The target was small ribosomal subunit protein uS10 from Nitrosopumilus maritimus.

Target sequence: MTQTARVKLTSTSLPKLDGVCGEIMGIGKKTGVKVKGPTPLPVKRLHVATRKSPCGNGTETYEKWEMKMHRRIININADDKAIRQLMRLKIPDDVYIELSLT

Starting minibinder sequence: SEKERERLRKQVKFTEYAYLKAKRDYEDGKDLEGTRQLIENPIKNSDRNEKIARKYGYLEFAEKFRKLKEKFIKLLEKVERKMQ

Computed backbone of the complex, before any changes:
């Protein structure tokens, strides 16, 4: 019995994100299941903005941190073996993986 | 937001599914190391999603993730005992 598994990958590191995508594509080849993707999603911008008091310091110091969260979706027509291998996949700390069944 | 609520709902369902698969592999008993590896990511994901759900006030989801995390931790302890 096969189900479509949706894998969402999110990272600030493109090399690590692409590496994990490659591992997932390799799992698809090993298990002989259909794999669609990786499909890039719009980059999500996160900022941690601290606005220092412009009046209190005598200087206008403005710090803005912006992080770009790159996202990918991979759709896999996975059987039980493929899903188990996806669940066993070791993910770098900088990469977030979400599995869901459609 | 509504998108985050729906994401958390889908993740509860997947996490419940993942627990059933890990429990079945544990009961099969043929690959304890593989079973242990199946449990590590769900523990991290359940902990993360619990914190997100509490941050946004989705307490029902937070409680579900906390209970799932505890289930995975207990299963991990059983797996590790058999590996000794």
């Amino acid at each position: 019995m096969t189900q479509t598994a949706r894998v969402k990958l999110t990272s600030t590191s493109l090399p690590k994100l692409d590496g994990v995508c490659g591992e997932i594509m390799g799992i698809g080849k090993k298990t002989g299941v259909k794999v669609k993707g990786p499909t890039p999603l719009p980059v999500k911008r996160l900022h941690v903005a601290t606005r220092k008091s412009p009046c209190g310091n005598g200087t206008e110091t403005y710090e803005k941190w912006e992080m770009k969260m790159h996202r990918r979706i991979i759709n896999i027509n996975a059987d039980d073996k493929a899903i188990r291998q996806l669940m066993r996949l070791k993910i770098p700390d900088d990469v977030y993986i979400e599995l869901s069944l459609t | 937001s509504e998108k985050e609520r729906e994401r958390l709902r889908k993740q509860v369902k997947f996490t419940e599914y993942a627990y059933l698969k890990a429990k079945r592999d544990y009961e099969d008993g043929k690959d304890l190391e593989g079973t242990r590896q199946l449990i590590e990511n769900p523990i991290k994901n359940s902990d993360r999603n619990e914190k997100i759900a509490r941050k946004y006030g989705y307490l029902e989801f937070a409680e579900k993730f906390r209970k799932l995390k505890e289930k995975f931790i207990k299963l991990l302890e059983k797996v590790e005992r058999k590996m000794q």

All structures and effects on binding were computed, and none was tested by experiment.

The binder was first changed by glutamate 40 to lysine, and predicted binding improved. The starting design had no reliably modelled position on the target, whereas the variant did. Binder Lys40, in helix 2, made no consistent target contact, so the contacts did not explain the gain, although the charge reversal may have acted at a distance. This variant became the template, the best design so far and the basis for further edits.

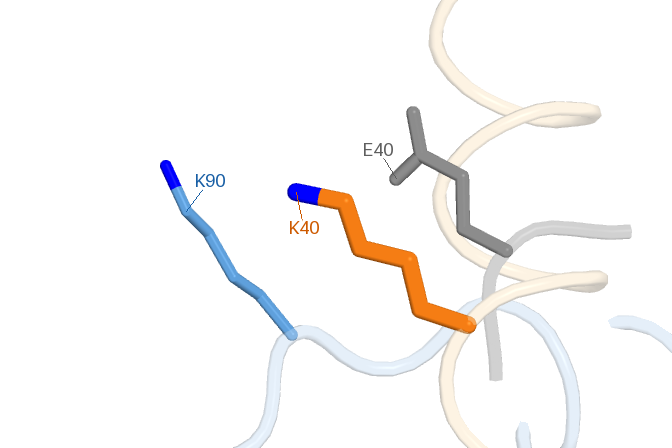
Glutamate 40 to lysine with target Lys90, showing the old side chain in gray, the new one in orange and the target in blue. In every panel, a dashed line is a polar contact in that particular model; the text follows the consensus of the predictions, so the two can differ.

With the template as the baseline, lysine 10 to arginine together with proline 42 to methionine left predicted affinity about level. In helix 1, binder Arg10 grazed target Leu101 and Thr102, where lysine had made no steady contact. Neither side chain at position 42, in helix 2, engaged the target. Elsewhere, gains and losses appeared to cancel: binder Gln37 gained packing against target Lys90, for example, while binder Gln11 lost its hydrogen bond to target Glu98. The template was retained.

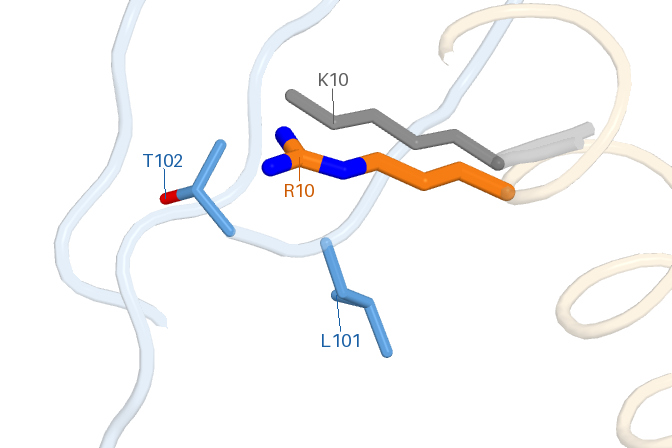
Lysine 10 to arginine, with target Leu101 and Thr102.

Glutamine 11 to histidine, combined with alanine 18 to tryptophan, was predicted to hurt binding severely. In helix 1 of the template, Gln11 hydrogen-bonded to target Glu98 and the backbone of Leu99, and binder Ala18 lightly touched target Met87. The variant could not be placed reliably. Lost hydrogen bonds or crowding by the large indole ring could have been responsible, but the edits were not separated. Both were dropped.

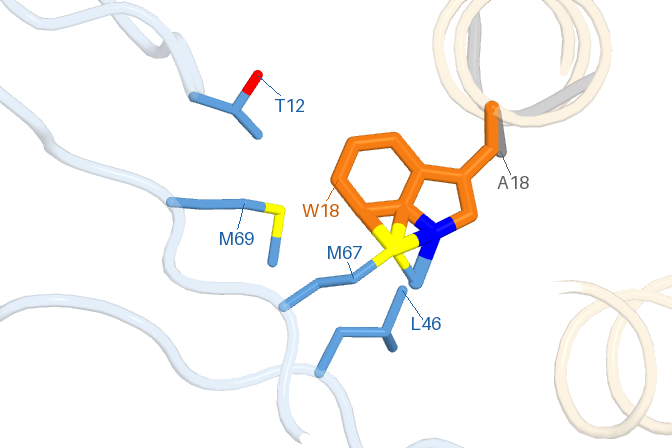
Alanine 18 to tryptophan, with the old binder laid onto the new pose and target Thr12, Leu46, Met67 and Met69 drawn.

Modelled engagement of the target by the asparagine 45 to methionine variant waned sharply. Binder Asn45, in helix 2, had rested against target Tyr96 and hydrogen-bonded to both that residue and the backbone of Ile97. Methionine lacks the amide that made those bonds, which may have contributed to the loss of a well-defined binding mode in this template. Asparagine was kept.

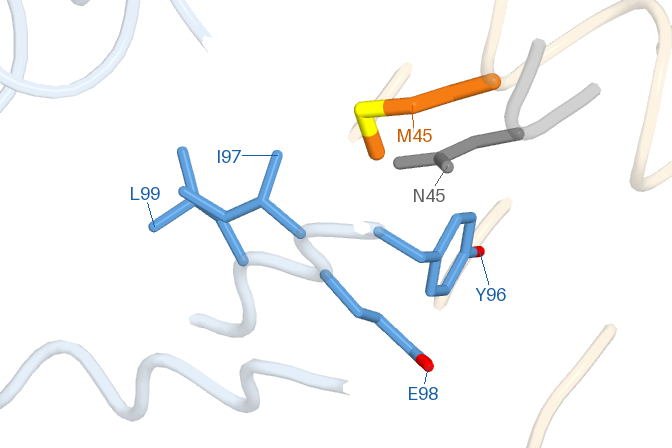
Asparagine 45 to methionine, with target Tyr96, Ile97, Glu98 and Leu99.

The binder bearing lysine 10 to arginine and arginine 24 to lysine was predicted to engage the target slightly more tightly than the template. Both helix 1 edits preserved positive charge. Binder Arg10 again brushed target Leu101 and Thr102, and position 24 had no stable contact before or after. Binder Gln37 gained packing against target Arg88, while hydrogen bonds to target Glu98 and the Ile97 backbone were lost. These mixed changes did not clearly explain the small gain. Both edits entered the template.

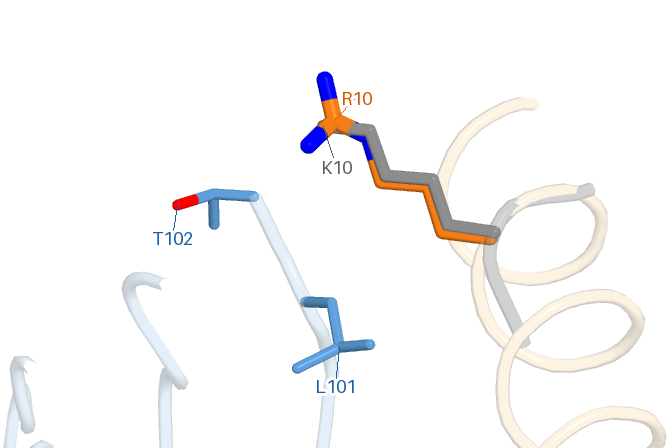
Lysine 10 to arginine, with target Leu101 and Thr102.

The binder was next changed by lysine 44 to alanine, which impaired predicted binding. Binder Lys44, in helix 2, had skimmed target Pro92, Asp93 and Val95, whereas alanine only grazed target Tyr96. The lysine's reach, or its attraction to Asp93, may have mattered more than such light contact suggested. New contacts elsewhere, including a salt bridge from binder Arg48 to target Glu98, did not compensate, and the edit was discarded.

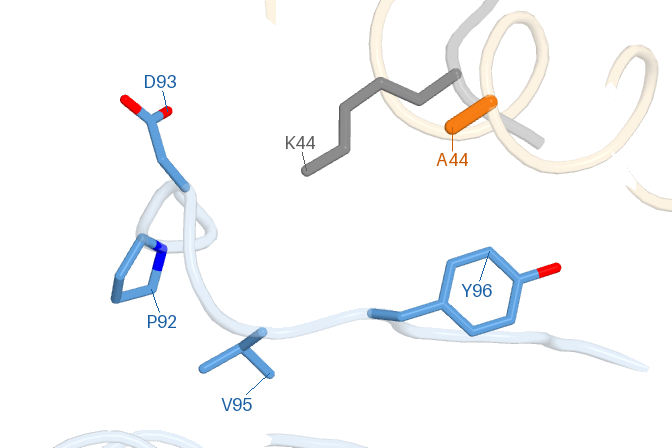
Lysine 44 to alanine, with target Pro92, Asp93, Val95 and Tyr96.

Relative to the template, glutamine 11 to tyrosine with tyrosine 17 to asparagine greatly lowered computed affinity. Binder Gln11 had packed against target Glu98 and hydrogen-bonded to the Leu99 backbone. Further along helix 1, Tyr17 had hydrogen-bonded to target Asp80 and lain against Leu101. The variant had no dependable placement. A ring may have fitted poorly at position 11, or asparagine may have been too short to replace Tyr17. Neither edit was carried forward.

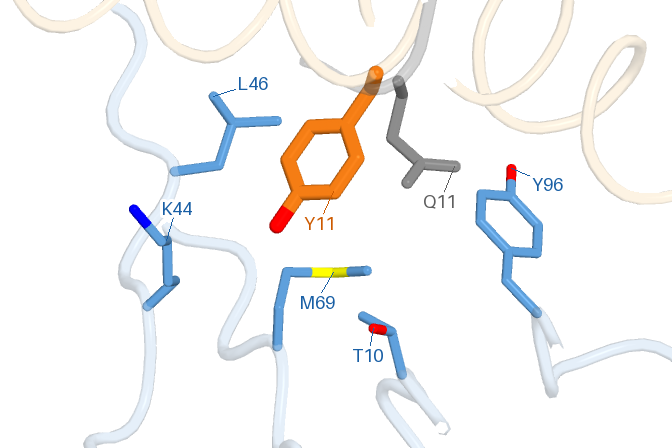
Glutamine 11 to tyrosine, with the old binder laid onto the new pose and target Thr10, Lys44, Leu46, Met69 and Tyr96 drawn.

Lysine 21 to isoleucine, paired with tyrosine 56 to arginine, was predicted to help binding greatly. Binder Lys21, in helix 1, had formed a salt bridge with target Asp80 but lay near the like charge of target Arg84. Isoleucine instead packed against Asp80, Ile83, Arg84 and Met87 of the target helix, suggesting that nonpolar packing and relief of repulsion outweighed the salt bridge. Position 56, in helix 2, made no steady contact in either form, although an indirect contribution could not be excluded. Binder Arg10 also settled against target Leu101 and Thr102, forming a backbone-to-backbone hydrogen bond with Leu101, while some other contacts lapsed. This variant became the template.

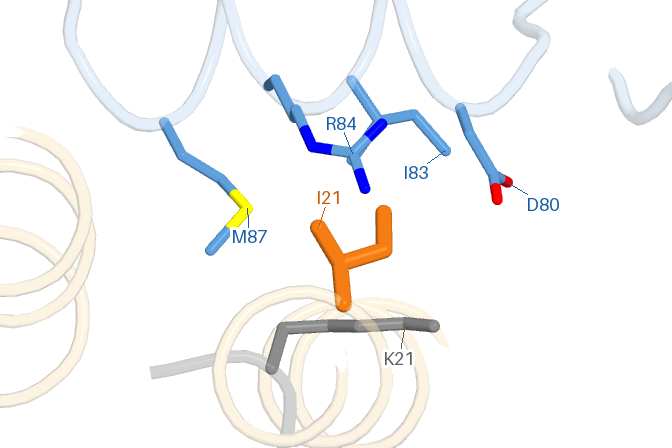
Lysine 21 to isoleucine, with target Asp80, Ile83, Arg84 and Met87.

Predicted engagement by the alanine 18 to methionine variant was essentially unchanged. Binder Ala18 already packed against target Met87 in this template, and methionine did the same. The longer side chain apparently fitted but found no additional partner, and alanine stayed.

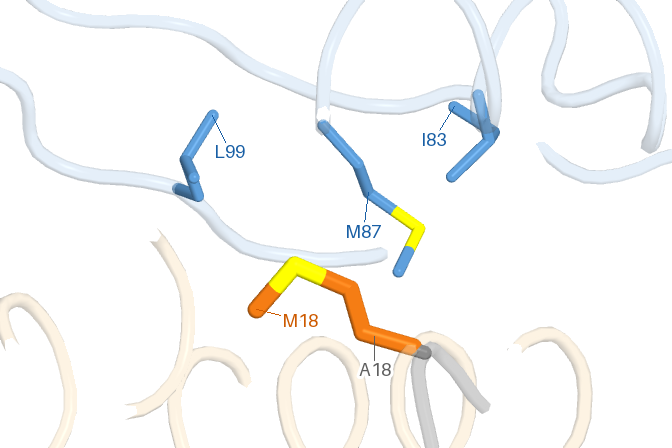
Alanine 18 to methionine, with target Ile83, Met87 and Leu99.

The binder bearing arginine 48 to leucine was computed to hold the target about as tightly as the template did. Both side chains packed from helix 2 against target Tyr96, which binder Ile52 also reached in the variant. That contact seemed to need aliphatic surface rather than a positive charge. The edit was not adopted.

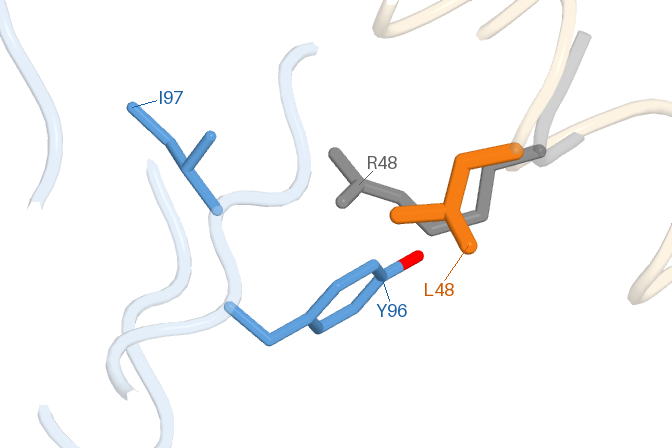
Arginine 48 to leucine, with target Tyr96 and Ile97.

Helix 2 was then changed by glutamine 37 to glutamate and asparagine 45 to tyrosine, with no net effect on predicted binding. Binder position 37 remained in only glancing contact with target Arg88, despite its new complementary charge. Binder Asn45 by now merely brushed target Leu99, and tyrosine packed against Ile97 and Leu99, while binder Ile21 lost its packing against target Met87. Asn45 no longer made its earlier hydrogen bonds, which may explain why replacing it was tolerated here. The template was unchanged.

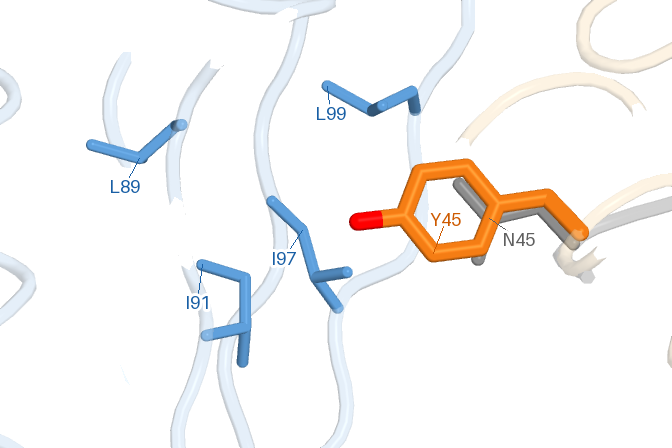
Asparagine 45 to tyrosine, with target Leu89, Ile91, Ile97 and Leu99.

Against the same baseline, arginine 10 to tyrosine with lysine 13 to tryptophan lowered predicted affinity steeply. Both original helix 1 residues had packed against target Leu101, and binder Arg10 also supplied the backbone hydrogen bond and contact with target Thr102. No reliable binding mode remained. The bulky rings may have disturbed the fit at the end of the target strand, though neither could be blamed alone. Both were rejected.

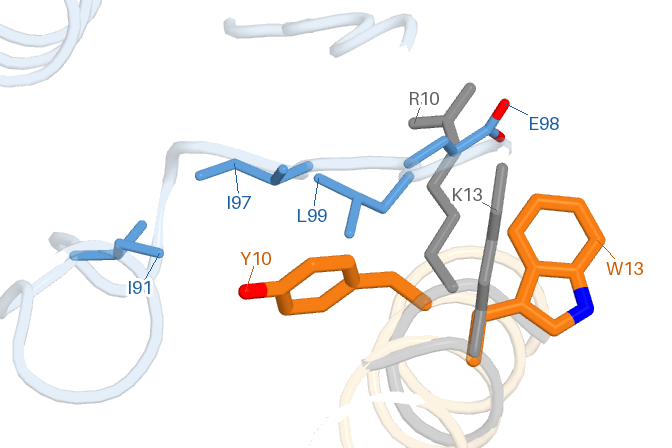
Arginine 10 to tyrosine and lysine 13 to tryptophan, with the old binder laid onto the new pose and target Ile91, Ile97, Glu98 and Leu99 drawn.

Phenylalanine 14 to isoleucine was predicted to hurt binding badly. From helix 1, binder Phe14 had spanned Ile83 on the target helix and Leu99, Ser100 and Leu101 on the target strand. The variant could not be positioned with confidence. Although hydrophobic, the smaller, branched isoleucine probably could not cover the same surface as the flat ring. Phenylalanine was retained.

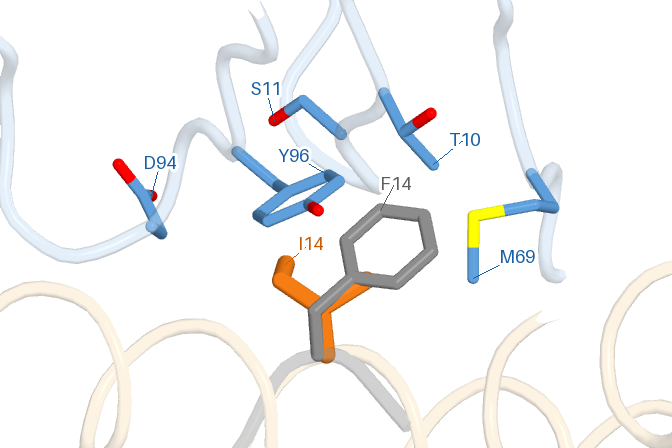
Phenylalanine 14 to isoleucine, with the old binder laid onto the new pose and target Thr10, Ser11, Met69, Asp94 and Tyr96 drawn.

Modelled engagement by the leucine 38 to serine variant probably weakened. Binder Leu38, in helix 2, had lain against target Arg84, Met87 and Arg88, and the small, polar serine no longer reached Arg84. Reduced nonpolar packing may have outweighed gains such as a salt bridge from binder Asp31 to target Arg88. The edit was not kept.

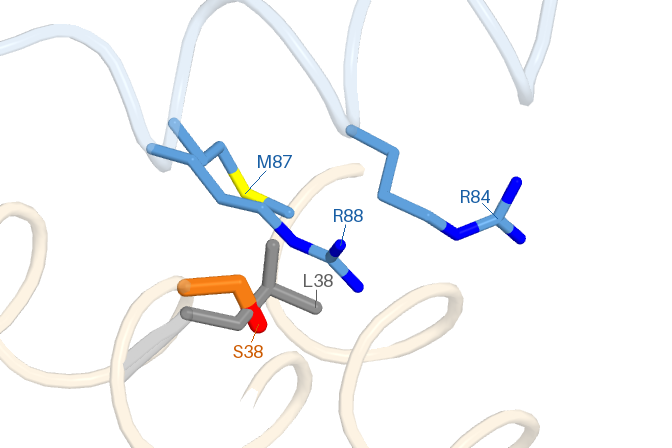
Leucine 38 to serine, with target Arg84, Met87 and Arg88.

The best design overall carried lysine 10 to arginine, lysine 21 to isoleucine, arginine 24 to lysine, glutamate 40 to lysine and tyrosine 56 to arginine. It had a confidently modelled interface and was predicted to bind far better than the starting design.

Final sequence: SEKERERLRRQVKFTEYAYLIAKKDYEDGKDLEGTRQLIKNPIKNSDRNEKIARKRGYLEFAEKFRKLKEKFIKLLEKVERKMQ

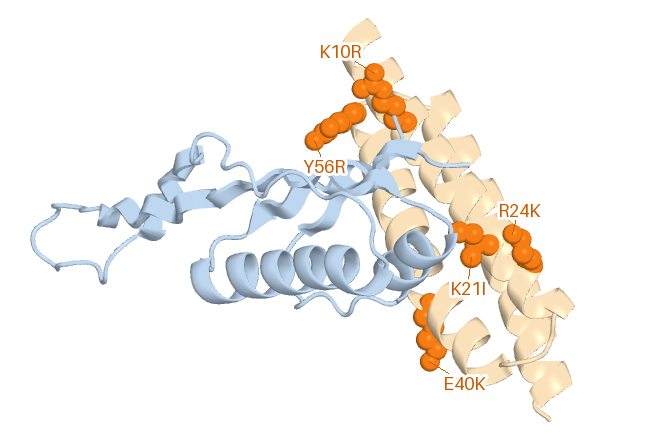
The final complex, with the target in pale blue, the binder in pale orange and side chains that differ from the start as orange spheres.

The predictions favored a binder that covered target Ile83, Met87, Leu99 and Leu101 with nonpolar surface. On the binder, this meant an aromatic ring at position 14, a hydrophobic side chain such as isoleucine at 21 and probably leucine at 38, with Arg10, Lys13 and Tyr17 gathered around target Leu101. Polar contacts completed the final interface: binder Tyr17 and Lys24 met target Asp80, binder Asp25 and Arg7 paired with target Arg84 and Glu98 respectively, and binder Asn41 hydrogen-bonded to the target backbone. Lysine was preferred at binder positions 40 and 44 despite little or no contact, while 18 and 48 accepted the aliphatic replacements tried. The predictions disfavored shrinking binder Phe14 or, less certainly, Leu38, and replacing Asn45 while it held hydrogen bonds. They also disfavored each edit pair that introduced large aromatic side chains into helix 1.